# Mutating a nanobody against a phage protein

Target, a phage protein: MSNLKTYVEVHFGGKQRLLKYDVNSACDLEDHFGKGVPAILNEEQIGFRLCRGFYWAGLKWKEHGLTIQRVGLMLNKEIQEEGKTIMDMMEPVMDALKKSRLLNAPKDEFDEQDAVGNEEEPDEDSEVTPN

Starting nanobody (both chains numbered sequentially): QVQLQESGGGLVQTGGSLRLSCKASGRSISRYNVAWSRQAPGKQREFVASISRIDGSTYYSGSVKGRFTVSRDNAKETVYLQMNDLKPEDSAVYYCAANRGVYVGRFIELYDYWGRGTQVTVSS

All structures and effects below came from computer prediction, and no binding was measured.

## 1. R106S, L110A, Y113V

In the starting design, the first incumbent, Arg106 hydrogen-bonded to the target backbone at Leu41 and Glu44. Leu110 rested on target Leu97 and Lys98, and Tyr113 on target Asp108.

The mutant was predicted to bind worse and had no reliable pose. Shortening all three side chains probably removed too much of the contact surface.

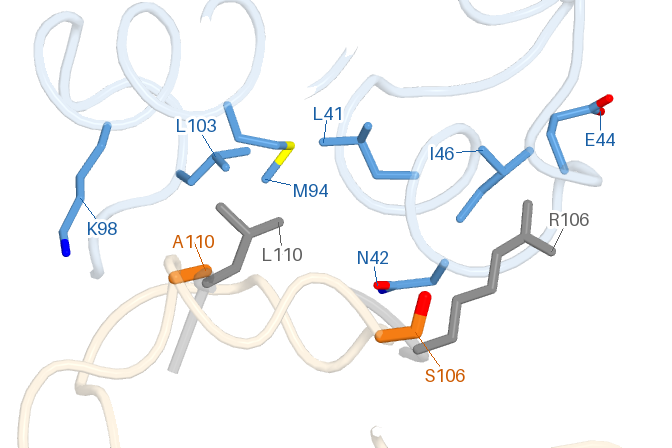
L110A and R106S near target Leu41, Glu44 and Lys98, with old side chains gray, new ones orange and target residues blue. Only one of the repeated predictions is pictured each time, with dashes for its possible hydrogen bonds; the text goes by what most predictions agree on, which may be fewer bonds.

## 2. N99P, G105R, R106G

Asn99 grazed target Leu103 and Asn104, Gly105 grazed target Asn42, and Arg106 held the neighboring target backbone.

Computed binding went down, and the placement became uncertain. An arginine one position earlier apparently could not replace Arg106, though proline may also have distorted CDR3.

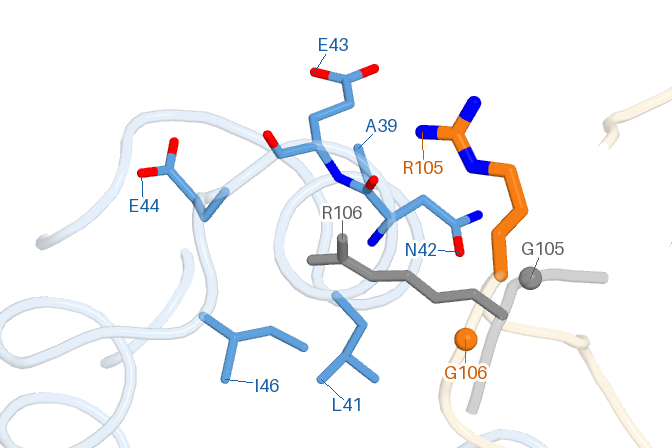
R106G and G105R laid onto the earlier pose, near target Leu41, Asn42 and Glu44.

## 3. R100W, R106Y, L110V, Y113R

Arg100 formed a salt bridge with target Asp111, while Arg106, Leu110 and Tyr113 made the contacts described above.

Predicted affinity was lower, with no trustworthy complex. Tryptophan cannot form that salt bridge, nor can tyrosine donate arginine's spread of hydrogen bonds, so either loss could have mattered.

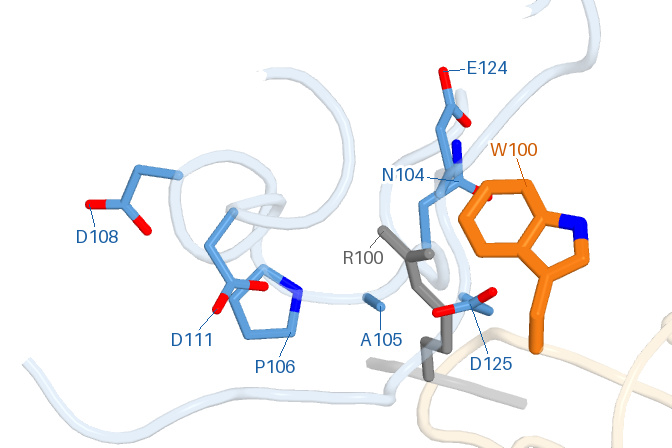
R100W near target Ala105, Asp108 and Asp111.

## 4. Y103R, F107V, Y113H

Tyr103 lay against target Pro38, Leu41 and Leu103, Phe107 against target Leu41, Ile46 and Met94, and Tyr113 against target Asp108.

The set was predicted to be deleterious, and no clear pose emerged. Putting a charge on a hydrophobic patch while shrinking Phe107 was a plausible cause.

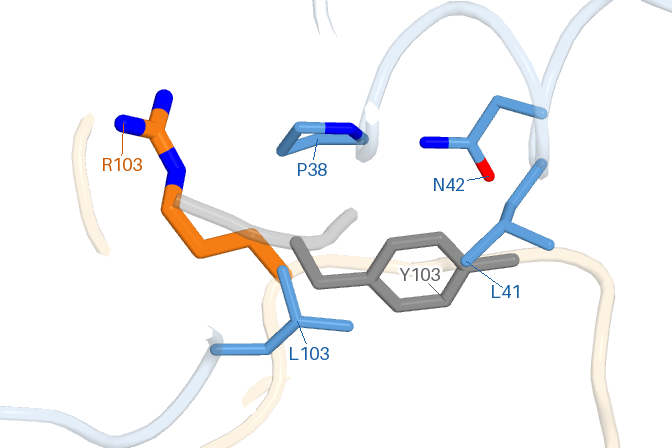
Y103R near target Pro38, Leu41 and Leu103.

## 5. G101Y, Y103T, E109Q

Gly101 only brushed target Leu103 to Ala105, Tyr103 covered the target's Pro38 patch, and Glu109 barely reached target Lys98.

Computed binding went up, making this mutant the incumbent. In a shifted pose, Tyr101 packed against target Lys98, Leu103 and Asn104. Thr103 still touched target Pro38 and Leu103 and hydrogen-bonded to Asn42, while Gln109 settled on target Met94. Added packing and one less negative charge near target Glu91 may both have helped.

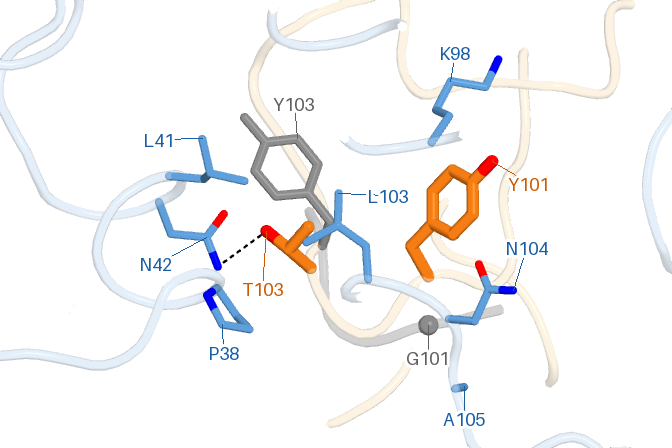
Y103T and G101Y near target Pro38, Asn42, Lys98 and Leu103.

## 6. R53K, G105F

Arg53, in CDR2, leaned on target Phe110. Gly105 offered only a backbone hydrogen bond to target Asn42.

The pair was predicted to boost binding greatly and was carried forward. The pose moved, Phe105 covered target Pro38, Leu41 and Leu103, and Gln109 gained a hydrogen bond to target Glu91. Lys53 hardly touched the target, so burying the new ring seemed the likelier explanation, although it was not tested alone.

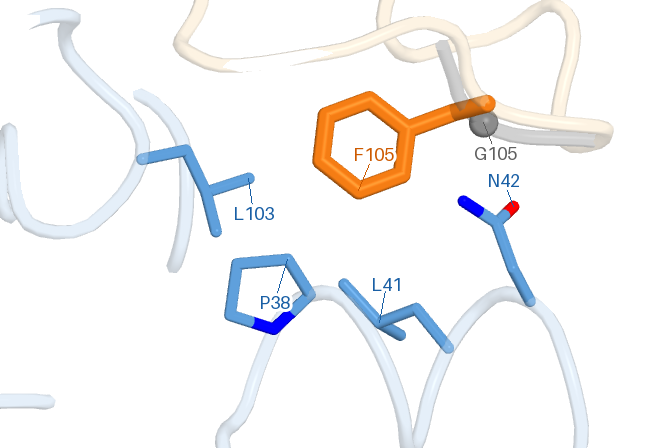
G105F near target Pro38, Leu41 and Leu103.

## 7. R27K, F105N

Arg27, in CDR1, made only glancing contact with target Asp123, whereas Phe105 sat on the hydrophobic patch.

Predicted affinity was much lower, and the binder could not be placed reliably. Since R27K kept its charge, suspicion fell mainly on the small, polar asparagine replacing a ring.

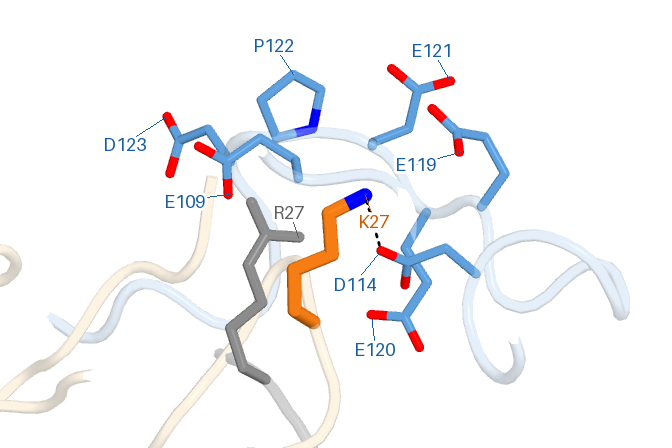
R27K near target Asp114, Glu120 and Asp123.

## 8. Y101G, F105R, R106L

Tyr101 touched target Leu103 and Asn104, Phe105 covered the target's Pro38 patch, and Arg106 bonded to the target backbone at Leu41, Asn42 and Glu44.

This mutant was predicted to bind far worse. As the pose shifted, Arg105 took over backbone bonds to target Asn42 and Glu44, Leu106 touched only target Ile46, and Gly101 did little. Moving the arginine apparently saved some polar contacts at the expense of hydrophobic cover.

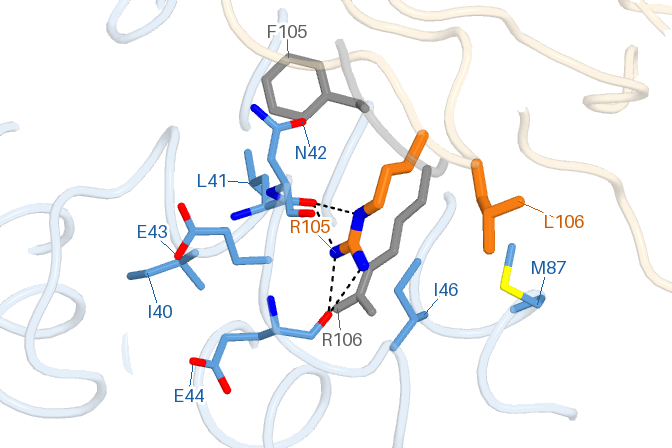
R106L and F105R near target Leu41, Asn42, Glu44 and Ile46.

## 9. Y101G, V102L, F105R, Q109E

Tyr101 and Phe105 packed as before. Val102 touched target Pro38 and paired backbones with target Leu103, and Gln109 engaged target Glu91, Met94 and Lys98.

Computed binding went down sharply. Leu102 kept valine's contacts in the altered pose, but Arg105 left the patch for target Asn42, and Gly101 and Glu109 barely reached the target. Those losses probably mattered more than V102L.

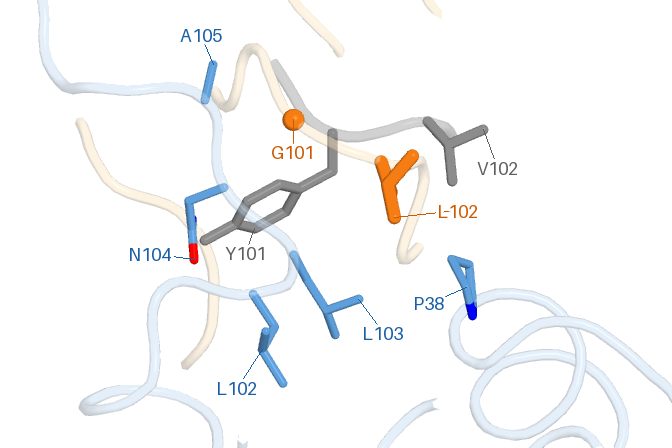
V102L and Y101G near target Pro38 and Leu103, with the old binder laid onto the new pose.

## 10. G26I, S52P, K53R, V102L

Gly26 and Ser52 had no consistent target contact, Lys53 grazed target Ala105, and Val102 touched target Pro38 and Leu103.

The mutations were predicted to be beneficial, giving a new incumbent. Ile26 reached target Glu120, and the restored Arg53 formed a salt bridge with target Asp108. Pro52 made no steady contact and Leu102 very little. CDR3 resettled, with Val104 now on the hydrophobic patch and Phe105 against target Asn42. The new contacts outside CDR3 may have contributed, but no mutation could be credited alone.

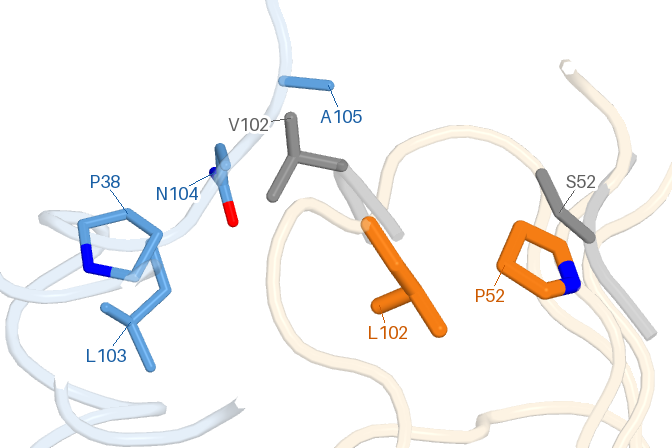
V102L and S52P, with target Pro38, Leu103, Asn104 and Ala105.

## 11. R100N, Y111A

Arg100 now formed a salt bridge with target Asp114. Tyr111 had no lasting target contact.

The pair was predicted to diminish binding severely. Asn100 lay against target Phe110, Ala111 made a backbone hydrogen bond to target Lys98, and the shifted pose broke Arg53's salt bridge. Lost charge pairing was the likely cost, though Tyr111 may also have supported the loop.

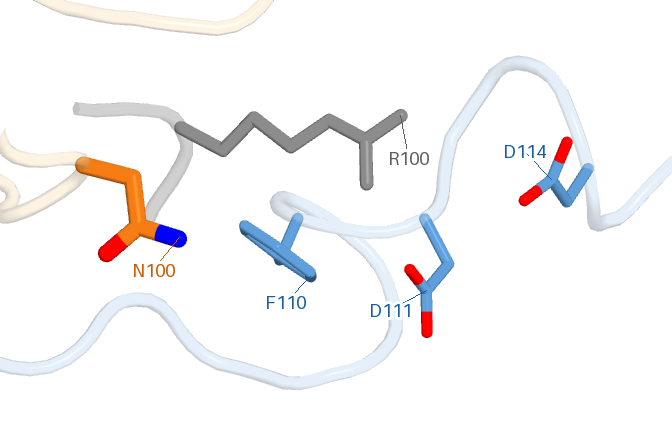
R100N near target Phe110, Asp111 and Asp114.

## 12. T103V, V104P, F105H, L110I

Thr103 hydrogen-bonded to target Asn42 and Leu103, Val104 covered target Pro38, Leu41 and Leu103, and Phe105 touched target Asn42. Leu110 lay on target Met94, Lys98 and Leu103.

Predicted affinity was far lower, with no dependable pose. Valine lacks threonine's hydroxyl and proline restricts the backbone, so the loop tip may have lost its fit.

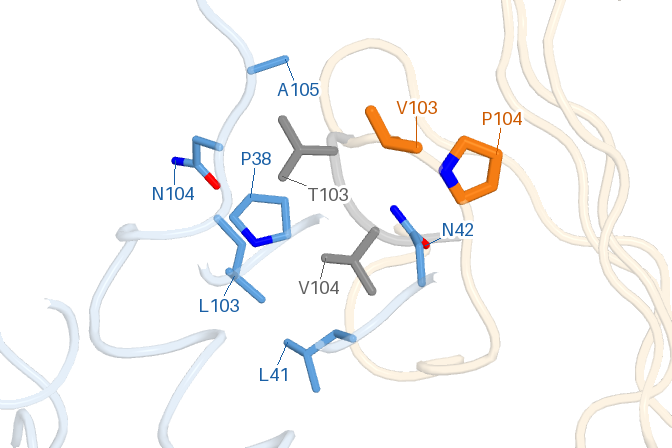
T103V and V104P laid onto the earlier pose, near target Pro38, Asn42 and Leu103.

## 13. Y101G, T103S, V104G, Q109E

Tyr101 paired backbones with target Ala105 and touched target Lys107. Thr103 and Val104 occupied the target's Pro38 patch, and Gln109 rested on target Met94.

Computed binding went down steeply. The pose changed, both glycines were left with little or no contact, and Ser103 kept only target Pro38. Glu109 sat close to target Glu91, so repulsion probably compounded the lost packing.

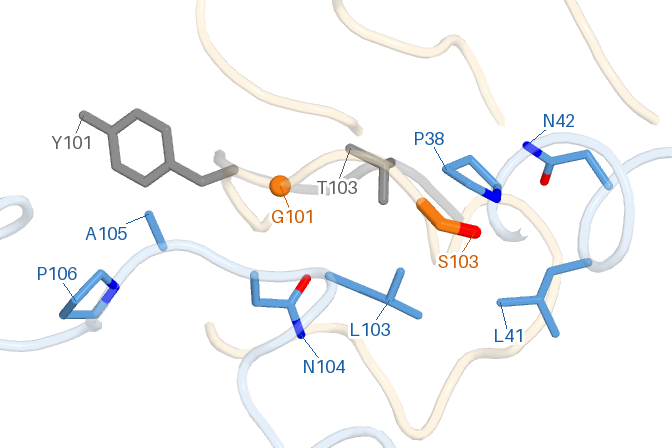
T103S and Y101G near target Pro38, Leu103 and Ala105.

## 14. Y59F, F105L, D112V

Tyr59 and Phe105 both packed against target Asn42, and Asp112 formed a salt bridge with target Lys98.

The mutant was predicted to bind much worse. Phe59 kept its contact, Leu105 retained only a backbone bond, and Val112 met target Glu109 and Phe110 in a shifted pose. Losing the salt bridges of both Asp112 and Arg53 could have explained the drop, as could the missing ring at 105.

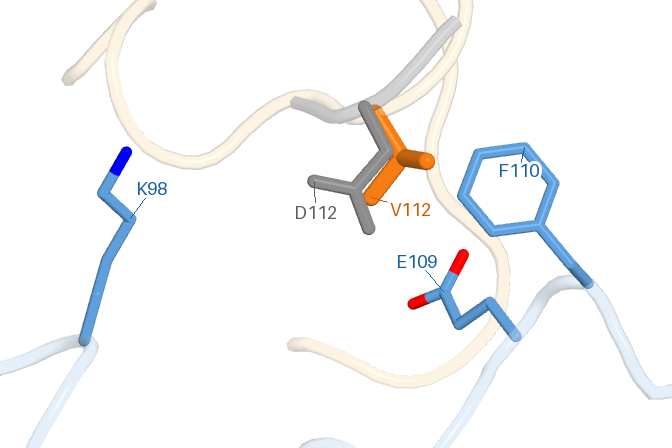
D112V near target Lys98, Glu109 and Phe110.

## 15. R27Q, Y59R, L102V, D112N

Arg27 paired with target Asp114, and Asp112 with target Lys98. Tyr59 touched target Asn42, while Leu102 skimmed target Leu103 and Ala105.

These mutations were predicted to be strongly deleterious. Arg59 and Val102 made much the same contacts as their predecessors, but Gln27 and Asn112 lost the salt bridges, as did Arg53 when the pose moved. Neutral amides seemed poor substitutes for the charges.

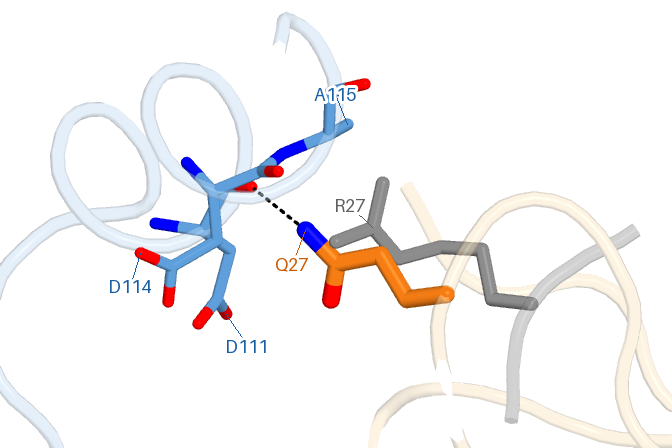
R27Q near target Asp111, Asp114 and Ala115.

## 16. V104P, F105Y, Y111R

Val104 sat on the hydrophobic patch, Phe105 touched target Asn42, and Tyr111 made no steady target contact.

Computed binding went down a long way, leaving the pose unresolved. Proline at 104 had accompanied a similar result in mutant 12, suggesting a backbone problem, but it was never isolated.

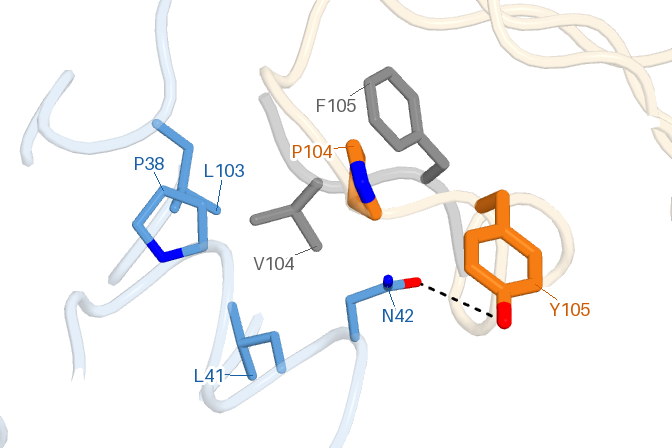
V104P and F105Y near target Pro38, Leu41, Asn42 and Leu103.

## 17. F107Y, L110D

Phe107 nestled among target Leu41, Ile46, Met90 and Met94, with Leu110 alongside on target Met94, Lys98 and Leu103.

Predicted affinity was much lower, and no convincing complex formed. Both mutations brought polar groups to a largely hydrophobic surface, where shedding their bound water would probably be costly.

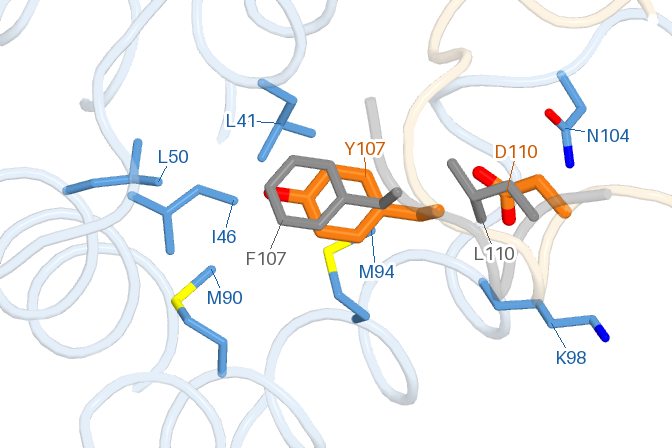
F107Y and L110D near target Leu41, Ile46, Met94 and Lys98.

## The final design and what the target wants

Mutant 10 was the best overall, with a confidently modelled interface and far higher predicted affinity than the start. It carried G26I, S52P, G101Y, V102L, Y103T, G105F and E109Q.

Final sequence: QVQLQESGGGLVQTGGSLRLSCKASIRSISRYNVAWSRQAPGKQREFVASIPRIDGSTYYSGSVKGRFTVSRDNAKETVYLQMNDLKPEDSAVYYCAANRYLTVFRFIQLYDYWGRGTQVTVSS

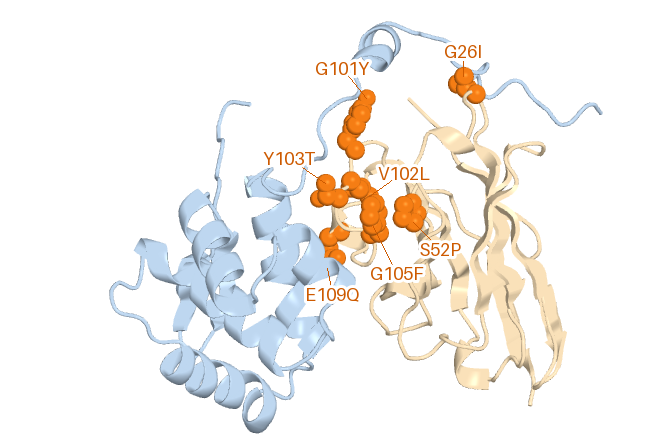
The final complex, with the target pale blue, the binder pale orange and side chains that differ from the start as orange spheres.

Because mutations always came in groups, the lessons for individual positions were inferences. The predictions favored hydrophobic CDR3 side chains, namely Val104, Phe107 and Leu110, over the target surface formed by Pro38, Leu41, Ile46, Met90, Met94 and Leu103. They also favored aromatic rings at binder positions 101 and 105, Thr103 for packing and hydrogen bonding, and Arg106 to grip the target backbone from Leu41 to Glu44.

Around that core, they favored complementary charges: binder Arg27, Arg31 and Arg100 facing target Asp114, binder Arg53 facing target Asp108, and binder Asp112 facing target Lys98. Neutral Gln109 suited the spot beside target Glu91.

The predictions argued against shrinking the hydrophobic anchors or making them polar, replacing Arg106 or Phe105, putting proline at 104 or glutamate at 109, and neutralizing the binder's salt-bridging residues.